Target, the flagellar export chaperone FliS from Enterococcus: MKMYQKKPDQYLKNQVMSASPNKLIEMLMEAGIKNIRLGVLALEMKQVVKAGEYFIKAQDIVSELRYSINSEIESEIPDQLIQLYDFMYNQLVIGNVDQDIQVLQDVQKMLTELLETWKELTEQQ

Starting binder, a 126-residue nanobody: QVQLVESGGGLVQPGGSLRLSCAASGFPNGFSDAIAMGWFRQAPGQGLEAVAAIEGDGGSTLYADSVKGRFTISRDNSKNTLYLQMNSLRAEDTAVYYCAATTNWYITSLGNLDYWGQGTLVTVSS

Computed backbone of the complex, before any changes:
Amino acid sequence: MKMYQKKPDQYLKNQVMSASPNKLIEMLMEAGIKNIRLGVLALEMKQVVKAGEYFIKAQDIVSELRYSINSEIESEIPDQLIQLYDFMYNQLVIGNVDQDIQVLQDVQKMLTELLETWKELTEQQ
Amino acid sequence: QVQLVESGGGLVQPGGSLRLSCAASGFPNGFSDAIAMGWFRQAPGQGLEAVAAIEGDGGSTLYADSVKGRFTISRDNSKNTLYLQMNSLRAEDTAVYYCAATTNWYITSLGNLDYWGQGTLVTVSS
Repeated sequence: MKMYQKKPDQYLKNQVMSASPNKLIEMLMEAGIKNIRLGVLALEMKQVVKAGEYFIKAQDIVSELRYSINSEIESEIPDQLIQLYDFMYNQLVIGNVDQDIQVLQDVQKMLTELLETWKELTEQQ
Repeated sequence: QVQLVESGGGLVQPGGSLRLSCAASGFPNGFSDAIAMGWFRQAPGQGLEAVAAIEGDGGSTLYADSVKGRFTISRDNSKNTLYLQMNSLRAEDTAVYYCAATTNWYITSLGNLDYWGQGTLVTVSS
């Protein structure tokens, strides 16, 4: 039967087991964006409980990204990135509580810009 | 150029079933380039309504309350095809059904997906 392939869980597991550290961060950013997008879609369909589940997943992902930062690097960039993730986390909480689609879409945009920057930096080495 | 082509629409009696297909072509890396896909419908004289959405890796789905439990969205990346299985059809399901997709991580609005099919008519009539 080809009605459902159980490909998503196995595909993600294979990528995590074989992915480089940079690829793991990229995958977390993509998952965060995905969960915010689905949460906003759920709010537009007036499914508040399901939206909250997606936004909580997005909060967990942003927290994972925040705690993955190596703060031992002698630069202002790690601290600035921590502050950005803390802001995104707080805005996800506020947007979820208030059901504020604009706040949530702004976080999605910020995370997307970060993903694009991350890809550029890791391609340049 | 990306093209989405729907098929499988037609006339069906209430309580019947149809399976819609959306064949995708023109994605450089196949269907995995689509980070979100969905089915939308428009009844005559009505606005566009989101029916079902599926995220790019196929793990998360979302359904309008009016179709939950009756419709199932799925995708087969090896065939570059999105599906909508429609069971227990009702007269209010009569509409033109559109497949839509995006490769743009910034898009969150239901009406702004990048790529749209031409639509396939589903008529549910007693």

The site lay mostly on helices of FliS. The nanobody's CDR2 and adjoining framework faced the target stretch from Lys34 to Tyr54, while CDR3 mainly covered the stretch from Gln105 to Glu116. Residues are numbered sequentially along each chain, not by an antibody scheme.

Nothing was measured experimentally; all structures and binding effects were computed predictions. Each candidate added one mutation to the reference, meaning the best design so far, and was compared with it.

## Candidate 1: Glu55→Ala

After Glu55→Ala, the predicted affinity for the target was lower. In the starting binder, this CDR2 glutamate rested against target Lys34 and Leu38. The alanine variant could not be placed reliably, so the cause was uncertain, but losing an acidic group beside a lysine was a plausible cost. The starting binder remained the reference.

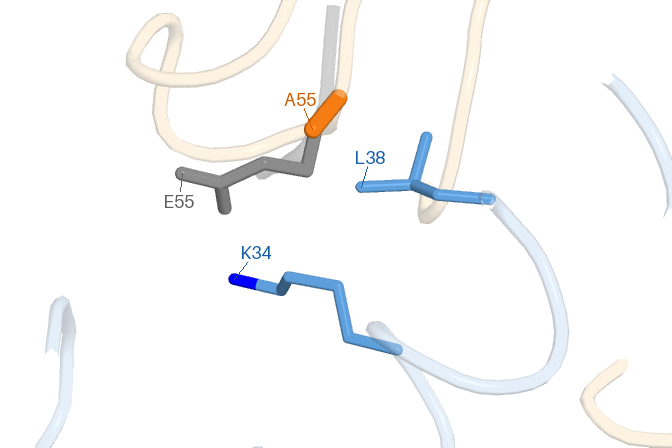
Binder Glu55→Ala, with the old side chain in gray, the new one in orange, and target Lys34 and Leu38 in blue. In every panel, a dashed line is a polar contact in that particular model; some don't hold up in repeat predictions, and the text doesn't count them.

## Candidate 2: Asp57→Tyr

In the model, Asp57→Tyr appeared to leave the binder no better or worse at binding FliS. This CDR2 position exchanged a salt bridge with target Lys34 for packing against target Tyr11, and binder Trp105 gained a backbone hydrogen bond to target Arg37. The gains may have offset the loss, and the mutation was not kept.

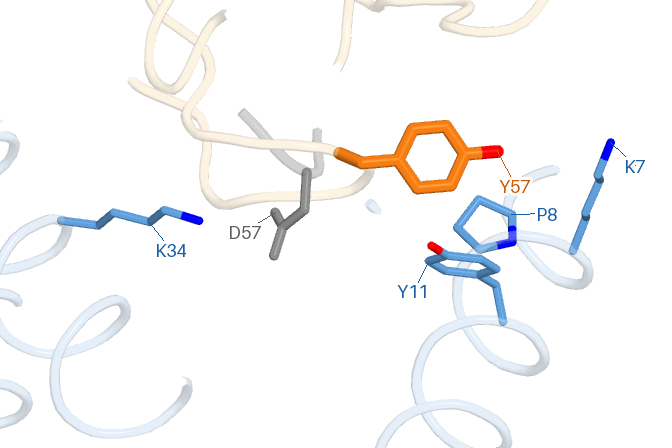
Binder Asp57→Tyr with target Lys7, Pro8, Tyr11 and Lys34.

## Candidate 3: Trp105→Lys

Introduced into CDR3, Trp105→Lys gave a greatly improved predicted affinity. The tryptophan had lain against target Glu30, Ile33 and Leu115, with backbone hydrogen bonds to Gln108 and Thr112. Lysine kept the bond to Gln108 and formed a salt bridge with target Glu116.

Elsewhere, binder Ile35 came to rest on target Arg37, and binder Ile107 on target Gln105 and Lys109. Binder Tyr106 lost its contacts with Glu116, and binder Thr108 its hydrogen bond to Gln105. A positive charge probably suited this acidic neighborhood better than a bulky ring did. This candidate became the reference.

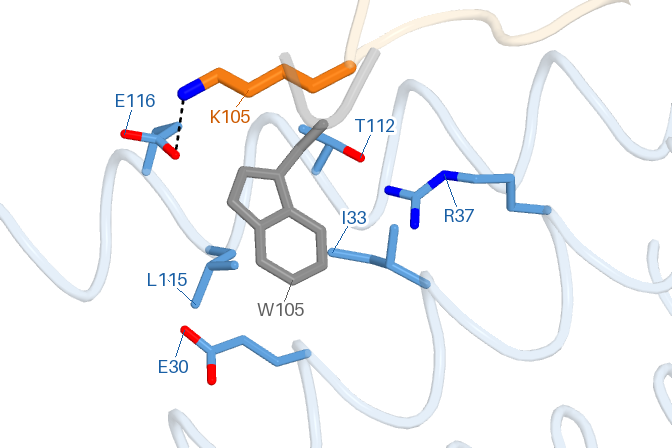
Binder Trp105→Lys with target Glu30, Ile33, Arg37, Thr112, Leu115 and Glu116.

## Candidate 4: Leu62→Val

With Leu62→Val, the computed affinity stayed about where it was. The CDR2 leucine had touched target Leu41, Ala42, Met45 and Lys50. The shorter valine reached Ala42, Met45 and Gln47, while binder Thr108 picked up contact with Leu41. This largely hydrophobic patch seemed to accept either side chain, and leucine was retained.

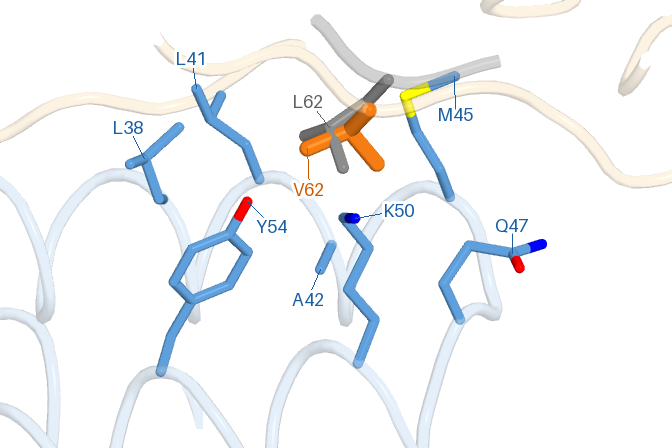
Binder Leu62→Val with target residues including Leu41, Ala42, Met45, Gln47 and Lys50.

## Candidate 5: Glu55→Trp

After Glu55→Trp, the predicted affinity was much lower. In the current reference, binder Glu55 formed a salt bridge with target Arg37 and leaned on Leu38. No dependable bound arrangement emerged for tryptophan. It removed the negative charge, and its bulk may also have crowded the helix. The mutation was dropped.

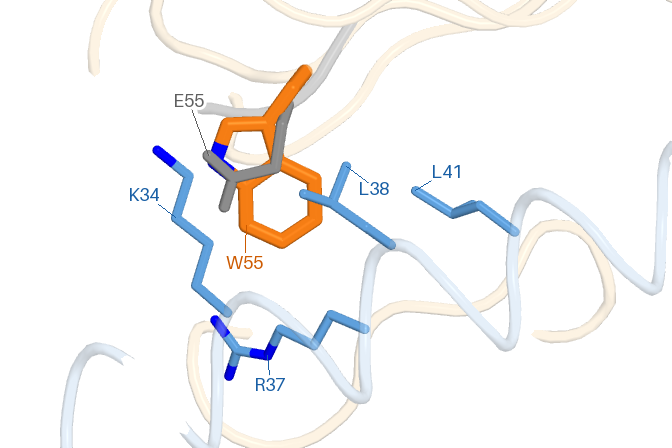
Binder Glu55→Trp with target Lys34, Arg37, Leu38 and Leu41.

## Candidate 6: Ser109→Lys

In the model, Ser109→Lys appeared to leave the binder far worse at binding the target. The CDR3 serine had hydrogen-bonded to target Glu44. Although lysine can pair with glutamate, the variant had no trustworthy placement to show such a pair. One possibility was that the position had room only for a short side chain. Serine stayed.

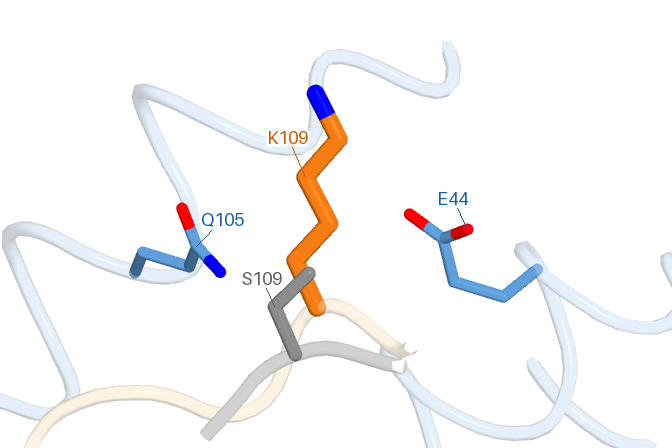
Binder Ser109→Lys with target Glu44 and Gln105.

## Candidate 7: Gly111→Tyr

Introduced into the binder, Gly111→Tyr gave an improved computed affinity. Glycine at this CDR3 position had only grazed target Glu44, whereas tyrosine packed against it. The ring probably added useful contact surface, and replacing a flexible glycine may also have steadied the loop. The reference now carried Lys105 and Tyr111.

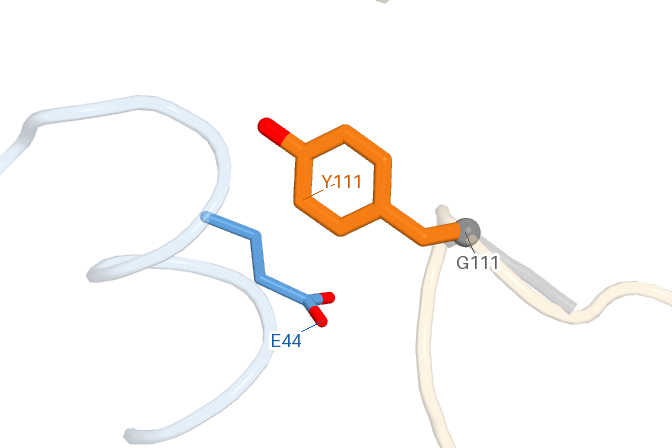
Binder Gly111→Tyr with target Glu44.

## Candidate 8: Lys105→Ser

With Lys105→Ser, the predicted affinity fell sharply. Serine kept the backbone hydrogen bond to target Gln108 but lost the lysine's salt bridge with Glu116, along with its packing and backbone bond at Thr112. Binder Tyr106 also lost backbone bonds to target Gln108 and Lys109, and binder Glu55 no longer packed against target Arg37.

New contacts from binder Thr108 to target Gln105 and Gln108 did not compensate. The result suggested that position 105 needed a long, positively charged side chain, and lysine was retained.

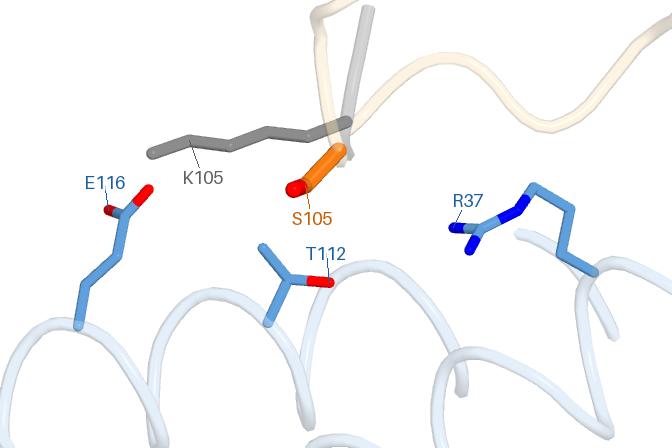
Binder Lys105→Ser with target Arg37, Thr112 and Glu116.

## Candidate 9: Ile107→Arg

After Ile107→Arg, the modelled affinity for the target was higher. The CDR3 isoleucine had sat against target Gln105 and Lys109. Arginine lay along target Gln105 and Asp106 and formed a salt bridge with the latter. That charge pair apparently outweighed the loss of a backbone hydrogen bond between binder Tyr106 and target Gln108. Arg107 joined the reference.

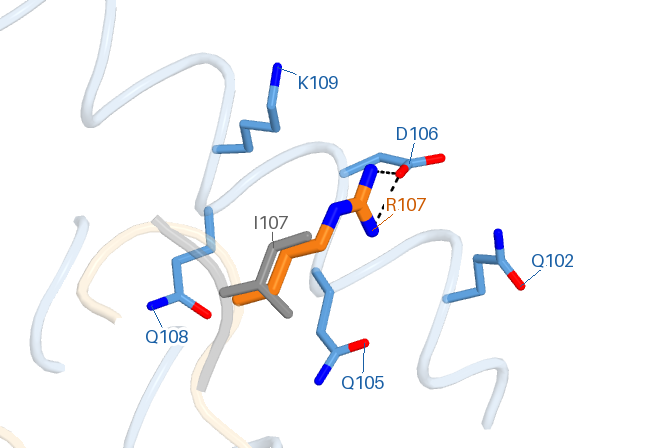
Binder Ile107→Arg with target Gln102, Gln105, Asp106, Gln108 and Lys109.

## Candidate 10: Lys105→Arg

In the model, Lys105→Arg appeared to leave binding essentially unchanged. Arginine preserved the backbone hydrogen bond to target Gln108 but showed neither the packing against Thr112 nor the salt bridge with Glu116. The contacts alone did not explain the tie, which suggested that positive charge in this area mattered more than one particular salt bridge. The reference kept lysine.

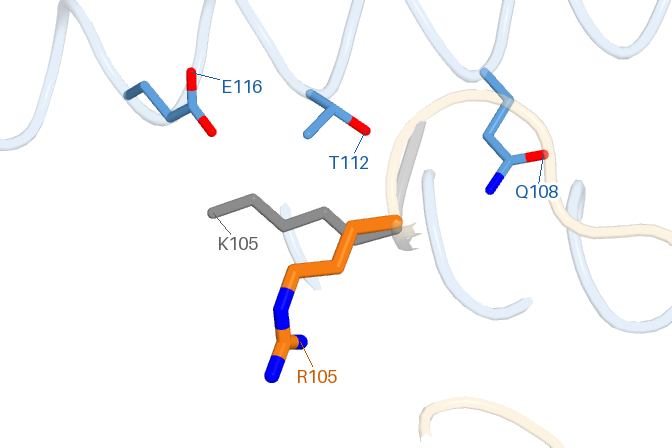
Binder Lys105→Arg with target Gln108, Thr112 and Glu116.

## Candidate 11: Thr108→Gln

Introduced into CDR3, Thr108→Gln severely compromised the predicted affinity. The threonine had made hydrogen bonds to target Arg37 and Gln108, plus backbone bonds to target Gln105 and Gln108. With glutamine, only the packing against Arg37 survived.

Binder Ile35 also lost contact with Arg37, and binder Tyr106 lost its backbone bond to target Lys109 and its packing against Glu116. The longer side chain probably could not fit the close polar network around threonine. The mutation was discarded.

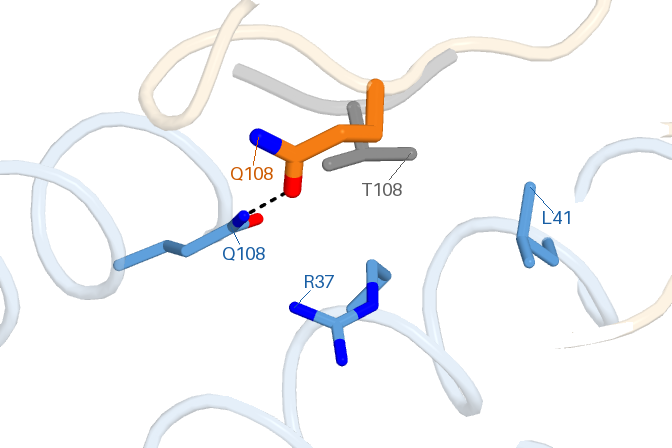
Binder Thr108→Gln with target Arg37, Leu41 and Gln108.

## Candidate 12: Ser60→Val

With Ser60→Val, the expected affinity held roughly steady. Both residues rested on target Leu38 from this CDR2 position. Valine was more hydrophobic but found no additional partner, which may explain why it made little difference. The reference was unchanged.

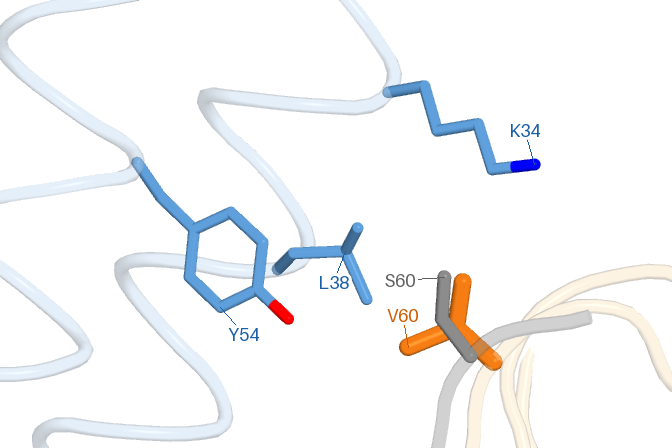
Binder Ser60→Val with target Lys34, Leu38 and Tyr54.

## Candidate 13: Tyr106→Gln

After Tyr106→Gln, the computed affinity was far lower. The CDR3 tyrosine had stretched across target Lys109, Thr112, Glu113 and Glu116 and hydrogen-bonded to Glu116. Glutamine kept the backbone-to-backbone bond with Lys109 but covered only Lys109 and Thr112.

Next to it, binder Lys105 lost its contact with Thr112 and its salt bridge with Glu116. The ring therefore seemed both to cover the helix and to help position its neighbor. Tyrosine was retained.

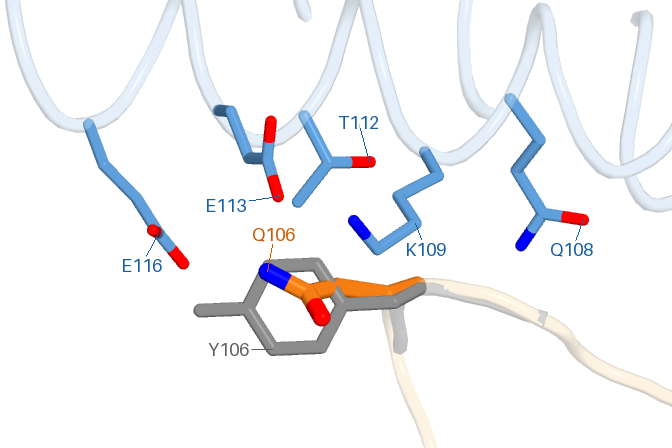
Binder Tyr106→Gln with target Gln108, Lys109, Thr112, Glu113 and Glu116.

## Candidate 14: Ala36→Gly

In the model, Ala36→Gly appeared to leave the binder worse at binding FliS. This CDR1 alanine had only brushed target Leu41, and glycine made no consistent contact. Binder Ile35, Glu55 and Leu62 lost packing against target Arg37, Lys34 and Met45, respectively. Meanwhile, binder Ser60 and Arg107 gained hydrogen bonds to target Lys34 and Gln105, and binder Thr108 met Leu41.

These mixed changes offered no clear explanation, though glycine may have loosened the support beneath the binding loops. Alanine stayed.

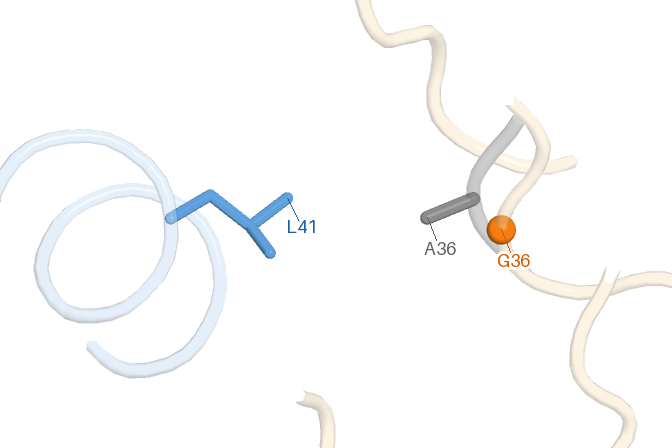
Binder Ala36→Gly with target Leu41.

## Candidate 15: Glu55→Asp

Introduced into CDR2, Glu55→Asp gave an improved predicted affinity. Glutamate had touched target Lys34, Arg37 and Leu38 and formed a salt bridge with Arg37. Aspartate, one carbon shorter, paired with Lys34 instead. Binder Thr61 gained a backbone hydrogen bond to target Lys50, while binder Thr108 lost its hydrogen bond to Arg37.

Together with the alanine and tryptophan results, this suggested that the position favored a negative charge, preferably on a short side chain. The mutation was kept.

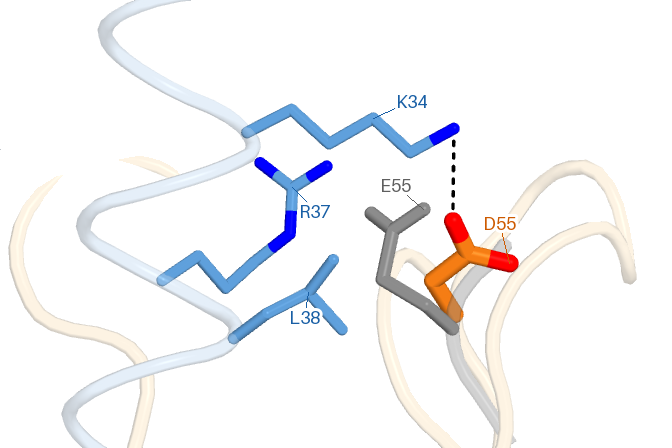
Binder Glu55→Asp with target Lys34, Arg37 and Leu38.

## The final design

Candidate 15 ranked highest overall and was predicted to bind far better than the starting nanobody. It combined Glu55→Asp, Trp105→Lys, Ile107→Arg and Gly111→Tyr.

Final sequence: QVQLVESGGGLVQPGGSLRLSCAASGFPNGFSDAIAMGWFRQAPGQGLEAVAAIDGDGGSTLYADSVKGRFTISRDNSKNTLYLQMNSLRAEDTAVYYCAATTNKYRTSLYNLDYWGQGTLVTVSS

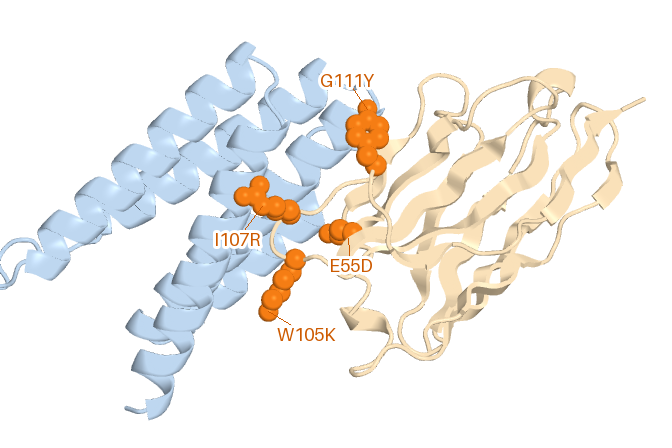
The whole final complex, with FliS in pale blue, the binder in pale orange and the side chains that differ from the start as orange spheres.

## What the predictions favored

Along the target stretch from Gln105 to Glu116, the predictions favored a CDR3 with positive charges on either side of an aromatic ring. Binder position 105 did best with lysine or arginine, and position 107 with an arginine that reached target Asp106. Between them, binder Tyr106 covered the helix, and just beyond, the compact Thr108 supplied hydrogen bonds. Around target Glu44, the preferred binder residues were a small hydrogen-bonding serine at 109 and a tyrosine at 111.

In CDR2, the predictions favored a short acidic residue at 55, which shared target Lys34 with binder Asp57. An aliphatic residue at binder position 62 covered the patch around target Ala42 and Met45. There was some latitude here, since tyrosine at 57, valine at 60 and valine at 62 each made little difference.

The changes to avoid, going by predicted affinity, were uncharged residues at binder positions 55 and 105, loss of the ring at 106, the longer glutamine at 108 or lysine at 109, and glycine at 36.